Scientist: The target is a lipase domain-containing protein from Papilionoidea, possibly just one domain of it.

Target sequence: MIFGDAYFYLYTRNNMDKPEIIRIPGNNLPLESYNFNKSNDIIVVTHGWLSSGNVNWLRNMKYSLLREYDLNVIIVDWSELSKNIIYPFAAFSTRYVGKRIAKLLNSIKKTFIISGRNIHLIGHSLGAHIMGYAGMFSENKISRITGLDPARPLFEIPEISADYRLDKSDADFVDILHTCGGVLGYMASYGHADFFPNNGRPMQPGCNGVRQVAGKKN

Starting nanobody, numbered sequentially along the chain: EVQLVESGGGLVQAGGSLRLSCAASGFTLSEFRNTWYRQAPGKEREWVAAILIKGNLFYADSVKGRFTISRDNSKNTVYLQMNSLKPEDTAVYYCNVHKQTPDGDETDYWGQGTQVTVSS

In silico complex, binder last:
């Protein structure tokens, strides 16, 4: 039961301040874009539960990436689904959103012939598992997935098979940044490289909302 | 005010050639994706060739190497050169233009179609 959709916003150096809305074309038509540059690598990034594509960390990451590198940055906004205060519904929507991302990436590859371009998927919380699904459903190998504090409820406890969570088989390289581990963040190591700044405790920027759910201090 | 008029269809023997034309009025073809579709009786409409807004050319696998899409901007006309025709190519062929702005607004126009019949 899906009440909402995922939306794709393309940013490049040509349109850093104003997104280009891109849609998966119907009927297997080639994908149209004014700003997409087939010579550049692709970064796809998304948010977690009760969040949106407009949050400051996504905006700051986009600007930092585009300032440093000439890239195609796609922000995935699934806030219509992620805003559900009933966490299991949002958690189960991650598969749907992952499929949508994979379908977009397949369409980009067919249209622009991007062999040799790197595709890097980045997701926070539930968005990390979205990117696991996107990697799993993509017709092409994803170069890298970075999971930022992958969500724990319904993905680690209870323990589920790797087919229903982010794992190292989802891309050529999977790295996990555990900054809020032990609260709502994923505690088990399952990437090619796992990083536990501050031992995964919620003392990093972006953990404050998690603190409120687990009691005092994110 | 906006029109797309296809012409050039007809009956042809297998292995033969036809050239379809789609003349546009009321707008500039080069500002749009230009797509030839076809629909055989009892089947869903399918695209066969496209010129994207940026000018890239695309072909469906079933026609690649046999069909060529082109555009003459001075005549505001898009063409489909169909060579080595097969009975499977029998269909009504439609000219379509499509544009989606960066803000997400969509424009979509269709011609009335022209019949292509390939006899064995």
């Amino acid at each position: 039961m899906i009440f909402g959709d995922a939306y794709f916003y393309l940013y490049t150096r040509n349109n850093m301040d104003k997104p280009e809305i891109i849609r998966i074309p119907g009927n297997n038509l080639p994908l149209e874009s004014y700003n997409f540059n087939k010579s550049n690598d692709i970064i796809v990034v998304t948010h977690g539960w009760l969040s949106s594509g407009n949050v400051n960390w996504l905006r700051n990451m986009k600007y930092s990436l585009l300032r440093e590198y000439d890239l195609n940055v796609i922000i995935v906004d699934w806030s219509e689904l992620s805003k559900n205060i009933i966490y299991p519904f949002a958690a189960f929507s991650t598969r749907y959103v992952g499929k949508r991302i994979a379908k977009l990436l397949n369409s980009i590859k067919k249209t622009f012939i991007i062999s040799g371009r790197n595709i890097h998927l980045i997701g926070h919380s539930l968005g990390a598992h979205i990117m696991g699904y996107a990697g799993m459903f993509s017709e092409n190998k994803i170069s890298r997935i970075t999971g930022l504090d992958p969500a724990r409820p319904l993905f680690e406890i209870p323990e589920i098979s790797a087919d229903y969570r982010l794992d190292k088989s989802d891309a050529d390289f999977v790295d996990i940044l555990h900054t809020c581990g032990g609260v709502l963040g994923y505690m088990a190591s399952y990437g090619h490289a796992d990083f536990f700044p501050n031992n995964g405790r919620p003392m990093q920027p972006g953990c404050n909302g998690v603190r409120q759910v687990a009691g005092k201090k994110n | 005010e906006v029109q797309l008029v296809e012409s050039g269809g007809g009956l042809v023997q297998a292995g033969g050639s036809l050239r379809l034309s789609c003349a546009a009025s009321g707008f500039t073809l080069s500002e749009f994706r230009n797509t030839w579709y076809r629909q055989a009786p009892g089947k869903e409409r399918e695209w066969v060739a496209a010129i994207l807004i940026k000018g890239n050319l695309f072909y469906a696998d079933s026609v690649k190497g046999r069909f060529t899409i082109s555009r003459d901007n001075s005549k505001n006309t898009v063409y489909l050169q169909m060579n080595s025709l097969k009975p499977e190519d029998t269909a009504v062929y439609y000219c379509n233009v499509h544009k989606q702005t960066p803000d997400g607004d969509e424009t979509d126009y269709w011609g009335q179609g022209t019949q292509v019949t390939v006899s064995s």

All structures and outcomes here are computed, not measured.

What impact does Lys54 to Phe in the binder's CDR2 have on binding strength?

Colleague: Predicted binding strength decreases. Lys54 lies against the target's Tyr34 and hydrogen bonds to the backbone of its Phe36. With Phe, no reliable pose emerges. The ring cannot donate that bond and may fit less easily than a flexible chain.

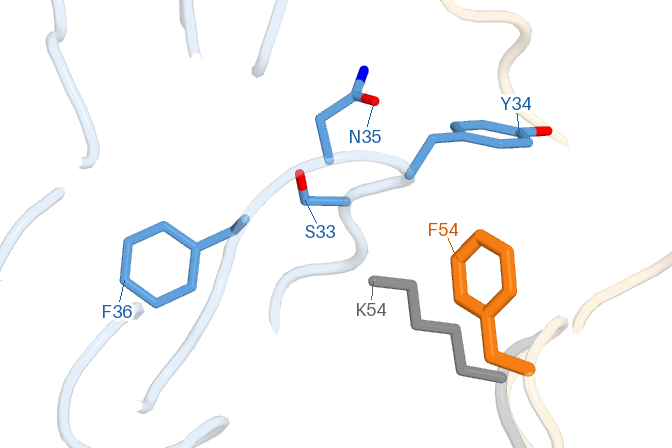
Lys54 to Phe near target Tyr34 and Phe36, with the old side chain gray, the new one orange and target residues blue. Throughout, dashed lines are the polar contacts of just the one model drawn; some don't hold up in repeat predictions, and the text doesn't count them.

Scientist: Would you expect Gly104 to Phe in CDR3 to destabilise the complex?

Colleague: Yes, it is likely destabilised, and severely. The backbone of Gly104 hydrogen bonds to the target's Arg23, whereas the variant has no convincing placement. The loop may need glycine's small size or its unusual backbone freedom.

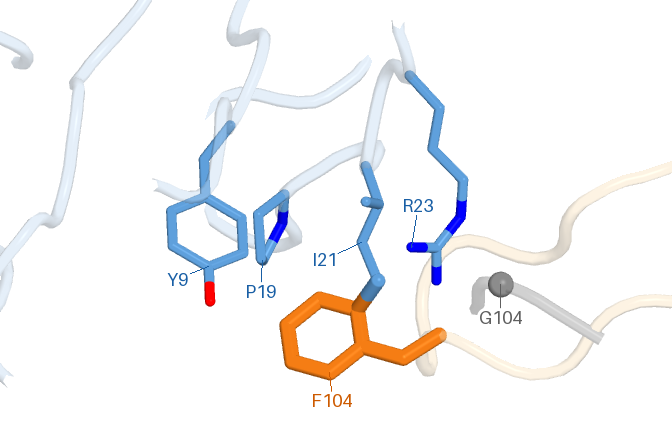
Gly104 to Phe near target Ile21 and Arg23.

Scientist: Is Pro102 to Met, also in CDR3, bad news for binding?

Colleague: No, good news: predicted binding rises. Pro102 rests on the target's Glu20 and Tyr34 and shares a backbone hydrogen bond with Ile21. Met keeps all that and also reaches Asn15, so its longer, pliable side chain probably covers more of this loop surface. This variant becomes the incumbent, the design that further substitutions build on.

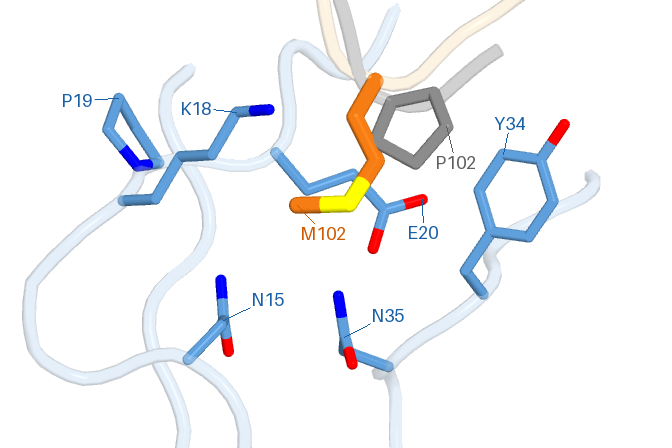
Pro102 to Met beside target Asn15, Glu20 and Tyr34.

Scientist: What happens with Met102 to Phe, Asp103 to His and Gly104 to Thr together?

Colleague: Computed binding strength falls sharply. In the incumbent, Met102 and Gly104 hold the target's stretch around Ile21 and Arg23, while Asp103 only brushes Lys18 and Ile21. The variant finds no dependable pose. Losing glycine is a suspect, but the three effects cannot be separated.

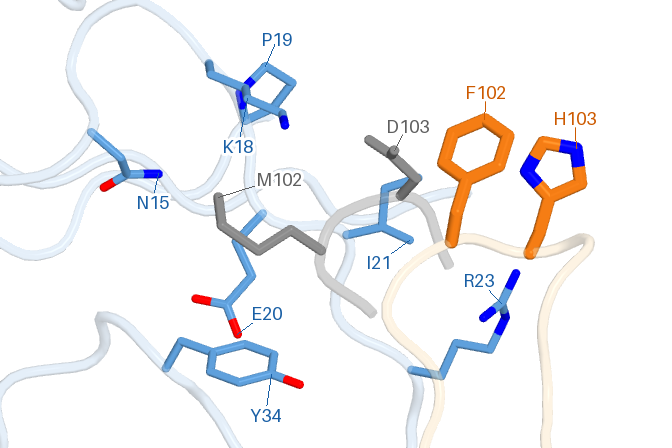
Met102 to Phe and Asp103 to His, overlaid on the incumbent's pose near target Lys18, Glu20 and Tyr34.

Scientist: Should Asp105 to Arg in CDR3 destabilise the complex?

Colleague: No, it is likely stabilised. Neither residue makes lasting contact with the target, so the contacts don't explain the gain. Reversing the charge might affect the loop's shape or longer-range electrostatics. Arg105 joins Met102 in the incumbent.

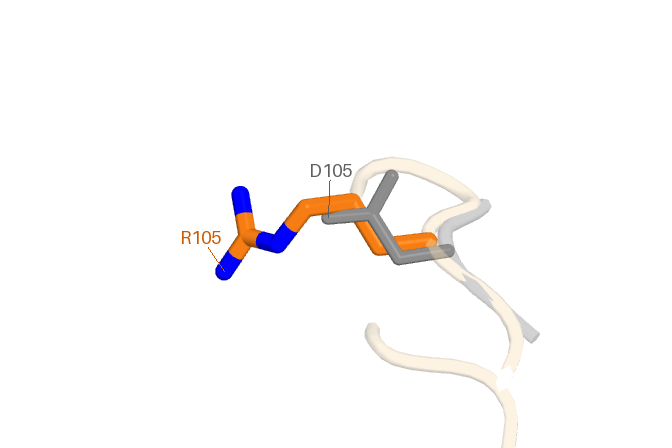
Asp105 to Arg, with no target residue close enough to draw.

Scientist: Does Asp103 to Glu hurt binding?

Colleague: No, the prediction is neutral. Both side chains only graze the target's Ile21. Glu keeps the charge and adds a methylene without finding a new partner, and Asp103 stays.

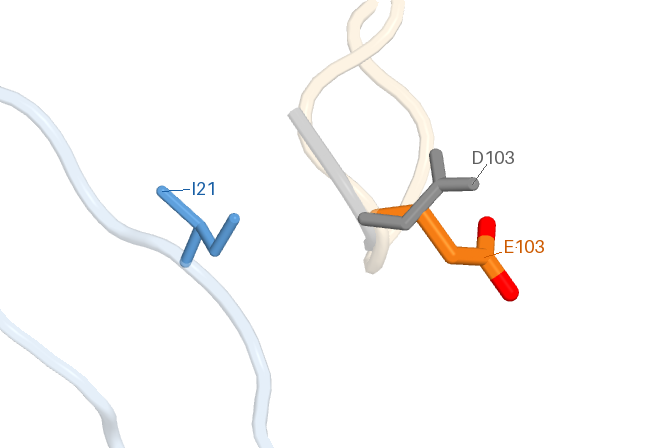
Asp103 to Glu near target Ile21.

Scientist: How do Lys99 to Arg, Gln100 to Met and Asp103 to Glu, all in CDR3, affect binding together?

Colleague: Predicted strength is essentially unaffected. Position 99 skims the target's Tyr34 either way. Met100 gives up glutamine's hydrogen bonds to Arg23 and the Ile21 backbone, leaning on Arg23 instead, and keeps its own backbone bond to Tyr34. Glu103 now forms a salt bridge with the target's Lys18. Gains and losses may cancel, or each may be small. The incumbent stands.

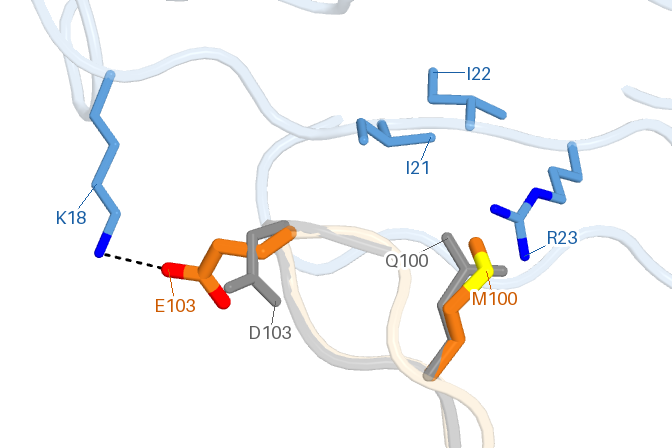
Gln100 to Met and Asp103 to Glu near target Lys18, Ile21 and Arg23.

Scientist: Would Thr35 to Val in CDR1 make the complex less stable?

Colleague: No, stability likely stays the same. Thr35 hardly reaches the target's Leu29, while Val settles against it, as suits a methyl replacing a hydroxyl beside leucine. Elsewhere, the binder's Lys54 loses a hydrogen bond to the backbone of target Ser33, perhaps offsetting that. Thr35 stays.

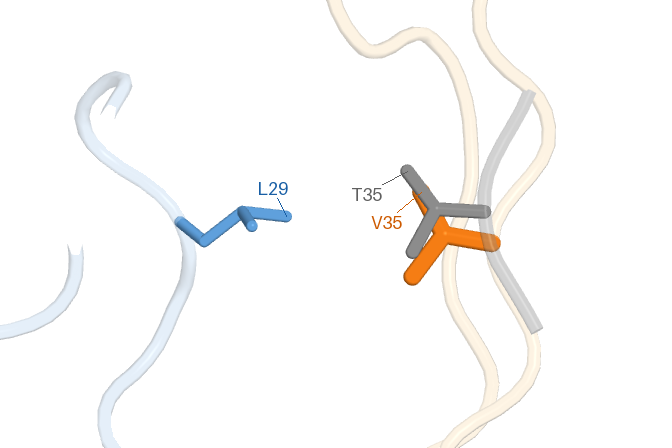
Thr35 to Val beside target Leu29.

Scientist: Is Gln100 to Met bad news on its own?

Colleague: No, it is predicted to be neutral. The side-chain hydrogen bonds to the target's Ile21 and Arg23 give way to packing against Ile22 and Arg23, and the backbone bond to Tyr34 survives. A similarly long nonpolar chain apparently serves as well as the amide. The incumbent is unchanged.

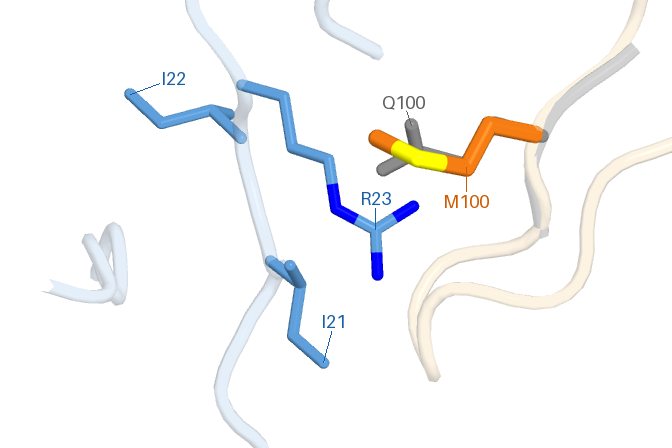
Gln100 to Met beside target Ile21, Ile22 and Arg23.

Scientist: And the impact of Lys99 to Arg alone?

Colleague: Computed binding strength is about the same. Both residues are long and positive, and both only just meet the target's Tyr34, so little changes at the interface. Lys99 remains.

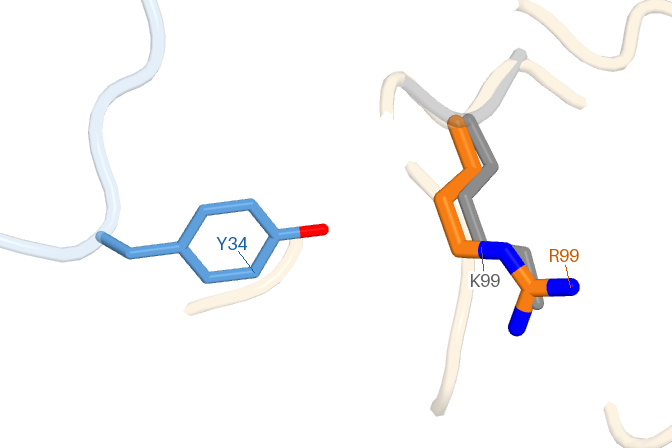
Lys99 to Arg near target Tyr34.

Scientist: Would you expect Leu52 to Ser in CDR2, with Gly104 to Pro and Glu106 to Val in CDR3, to destabilise the complex?

Colleague: Yes, it is likely much less stable. Leu52 covers the target's Pro30 and Glu32, while Gly104 and Glu106 hold Arg23 through a backbone hydrogen bond and a salt bridge. The variant cannot be placed with confidence. Ser offers less nonpolar surface, Pro stiffens the backbone and Val has no charge, so any of them could contribute.

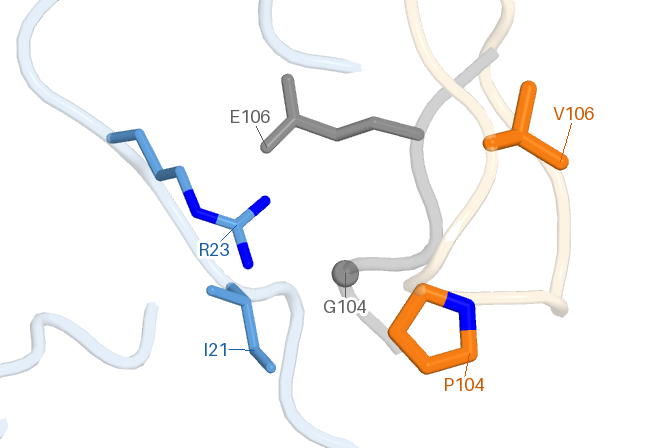
Gly104 to Pro and Glu106 to Val, overlaid on the incumbent's pose near target Ile21 and Arg23.

Scientist: Does binding suffer with Thr35 to Val, Gln100 to Met and, in CDR3, Asp108 to Glu?

Colleague: No, predicted binding rises. Val35 firms up the contact with the target's Leu29. Met100 trades side-chain hydrogen bonds for packing on Ile21 and Arg23, keeping the backbone bond to Tyr34. Position 108 has no steady partner before or after. The binder also loses the bonds from Lys54 to target Ser33 and from Gly104 to target Arg23.

Val35 and Met100 are each neutral alone, and Glu108 has no separate test, so the credit belongs to the combination. All three enter the incumbent.

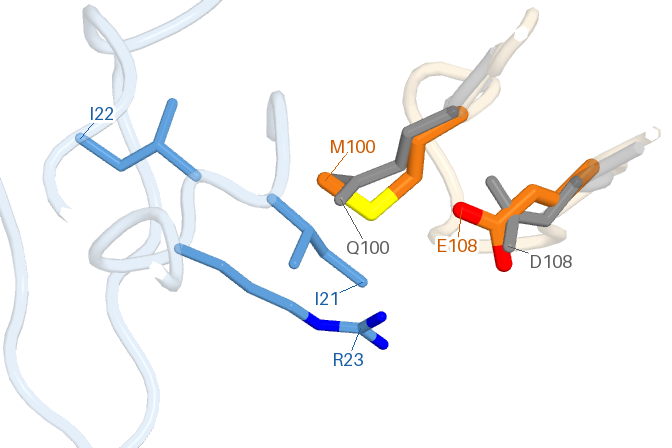
Gln100 to Met and Asp108 to Glu, with target Ile21, Ile22 and Arg23.

Scientist: What does Lys54 to Tyr do to binding strength?

Colleague: It decreases greatly in the prediction. In this incumbent, Lys54 lies along the target's Tyr34 and hydrogen bonds to its backbone. Tyr, like Phe, leaves no credible pose, even though it has a hydroxyl to donate. That suggests the site needs lysine's slender shape, its charge, or both.

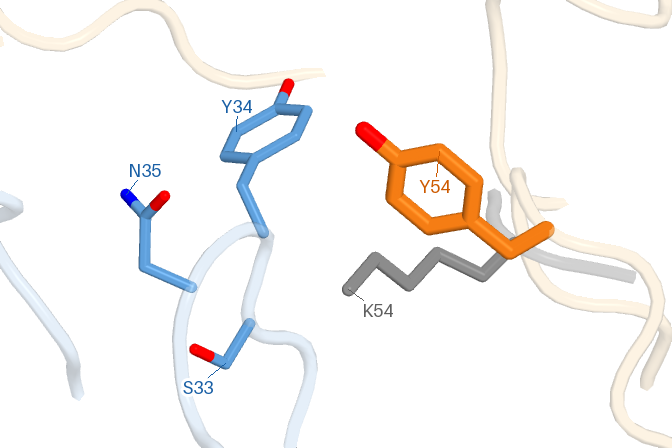
Lys54 to Tyr, overlaid on the incumbent's pose near target Ser33, Tyr34 and Asn35.

Scientist: Is Ile53 to Arg in CDR2 likely to destabilise the complex?

Colleague: No, stability likely holds about level. Ile53 contacts the target's Glu32 and Tyr34, with a backbone hydrogen bond to Glu32. Arg keeps only the Tyr34 contact and forms no salt bridge with the nearby acid. The binder's Trp47, Leu52 and Lys54 also shed some packing, while Gly104 regains its bond to target Arg23. The contacts don't readily explain why this breaks even. Ile53 stays.

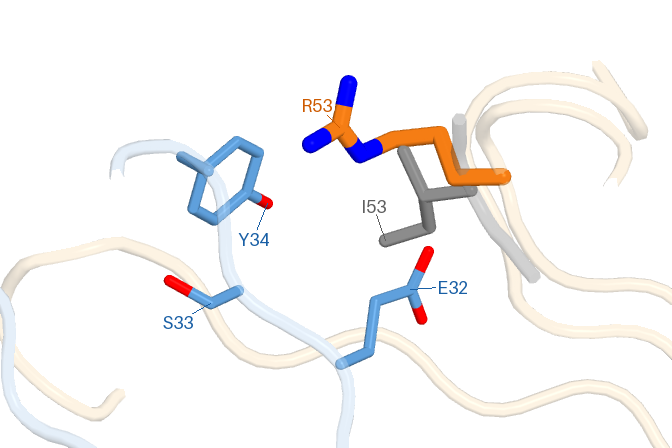
Ile53 to Arg near target Glu32 and Tyr34.

Scientist: Is Phe58 to Ile in CDR2 bad news?

Colleague: Yes, predicted binding suffers. Phe58 spans the target's Pro30, in a loop, and Thr111, in a helix. Ile reaches only Pro30. The binder's Trp47, Ile53 and Met100 lose some packing too, although Lys54 and Gly104 recover hydrogen bonds. The broad ring probably bridges a gap that the smaller side chain cannot, and Phe58 is kept.

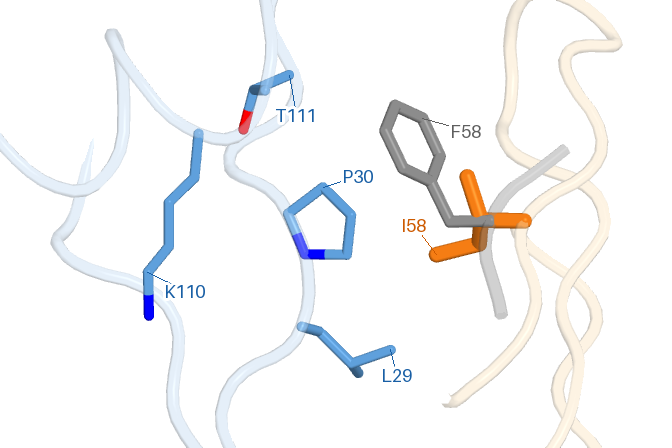
Phe58 to Ile near target Pro30 and Thr111.

Scientist: What is the impact of Met100 to Val?

Colleague: Computed binding strength decreases. Val retains the backbone bond to the target's Tyr34 but loses the packing on Ile21 and Arg23, and the return of the Gly104 bond to Arg23 doesn't make up for it. Since Gln and Met both serve here, reach seems to matter more than polarity. Met100 remains.

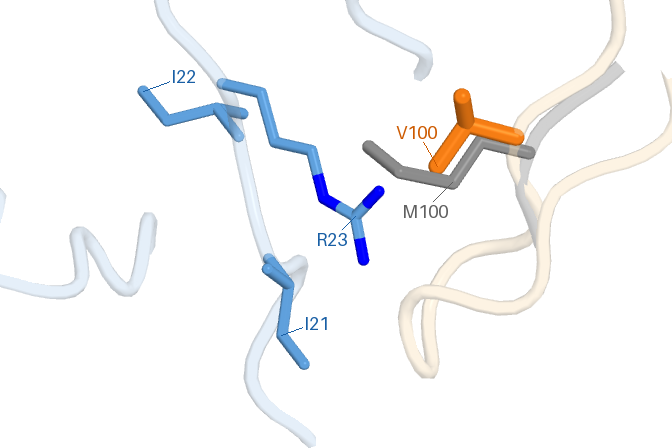
Met100 to Val near target Ile21 and Arg23.

Scientist: Would you expect Gly104 to Arg to destabilise the complex?

Colleague: Yes, it is likely destabilised by a wide margin, with no trustworthy pose. Gly104 makes only glancing contact with the target's Ile21 and Arg23 in this incumbent, so its value probably lies in fit or loop shape more than in a particular bond. A positive charge beside Arg23 could add to the trouble.

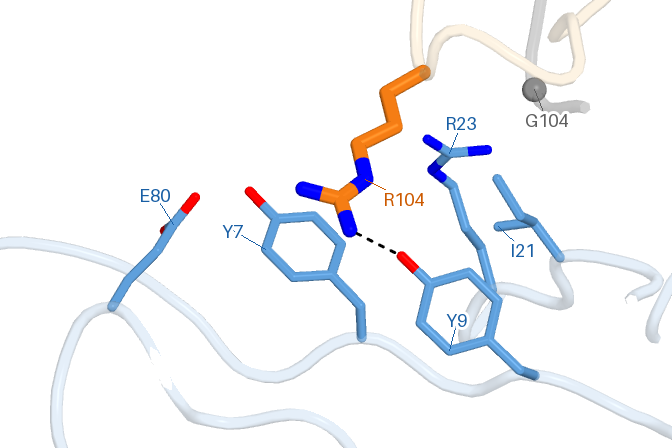
Gly104 to Arg near target Ile21, Arg23 and Glu80.

Scientist: Are Ile53 to Thr, Met102 to Val and Gly104 to Ile together bad for binding?

Colleague: Yes, predicted binding suffers badly, and the pose is uncertain. In the incumbent, Ile53 sits on the target's Glu32 and Tyr34, Met102 spreads across Asn15, Lys18, Glu20 and Tyr34, and Gly104 lies close to Ile21 and Arg23. Thr is more polar, Val is shorter and Ile adds bulk. The result matches the other glycine replacements, but doesn't isolate a cause.

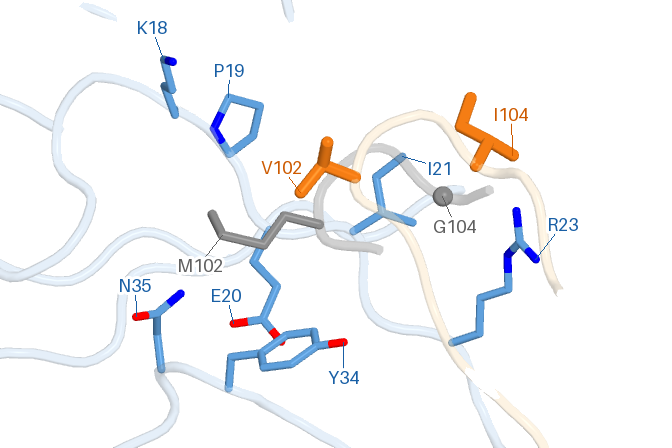
Met102 to Val and Gly104 to Ile, overlaid on the incumbent's pose near target Glu20, Arg23 and Tyr34.

Scientist: Which design comes out best overall?

Colleague: The incumbent carrying Thr35 to Val, Gln100 to Met, Pro102 to Met, Asp105 to Arg and Asp108 to Glu. It is predicted to bind far better than the start, with moderate confidence in the modelled interface.

Its sequence is: EVQLVESGGGLVQAGGSLRLSCAASGFTLSEFRNVWYRQAPGKEREWVAAILIKGNLFYADSVKGRFTISRDNSKNTVYLQMNSLKPEDTAVYYCNVHKMTMDGRETEYWGQGTQVTVSS

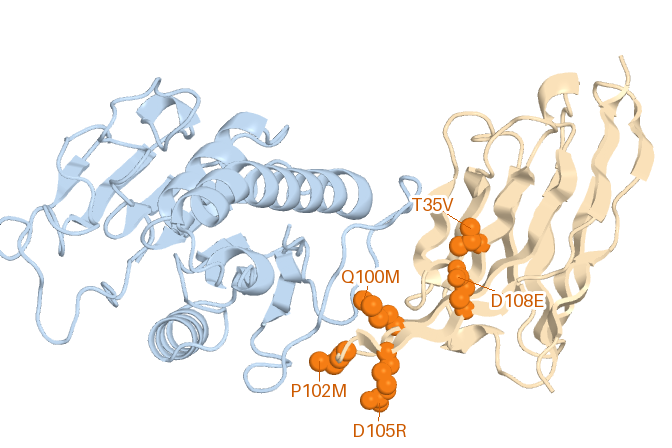
The whole final complex, with the target pale blue, the binder pale orange and side chains that differ from the start as orange spheres.

Scientist: So what does this target want from a binder?

Colleague: The predictions favor covering the target's loops from Asn15 to Tyr34 with two patches. In one, the binder's framework Trp47 lies across target Asn27 to Pro30, hydrogen bonding to the backbone, while Leu52 and Ile53 meet Glu32. Trp47 is untested and Leu52 changes only in combination, so their importance is inferred mainly from contacts. This patch favors a broad ring at 58 to span Pro30 and Thr111, and lysine at 54 against Tyr34.

In the other, CDR3 makes backbone hydrogen bonds to the target's Ile21 and Tyr34. Long, flexible side chains are favored there, Met at 102 and Met or Gln at 100, with glycine at 104. Glu106 supplies a salt bridge to target Arg23, though its worth is never isolated. Arg at 105 helps without a steady contact, and Val35, Met100 and Glu108 help as a set. Positions 53, 99 and 103 tolerate the single substitutions tried.

The predictions argue against aromatic rings at 54, a smaller side chain at 58, a short branched one at 100 and, most consistently, replacing Gly104.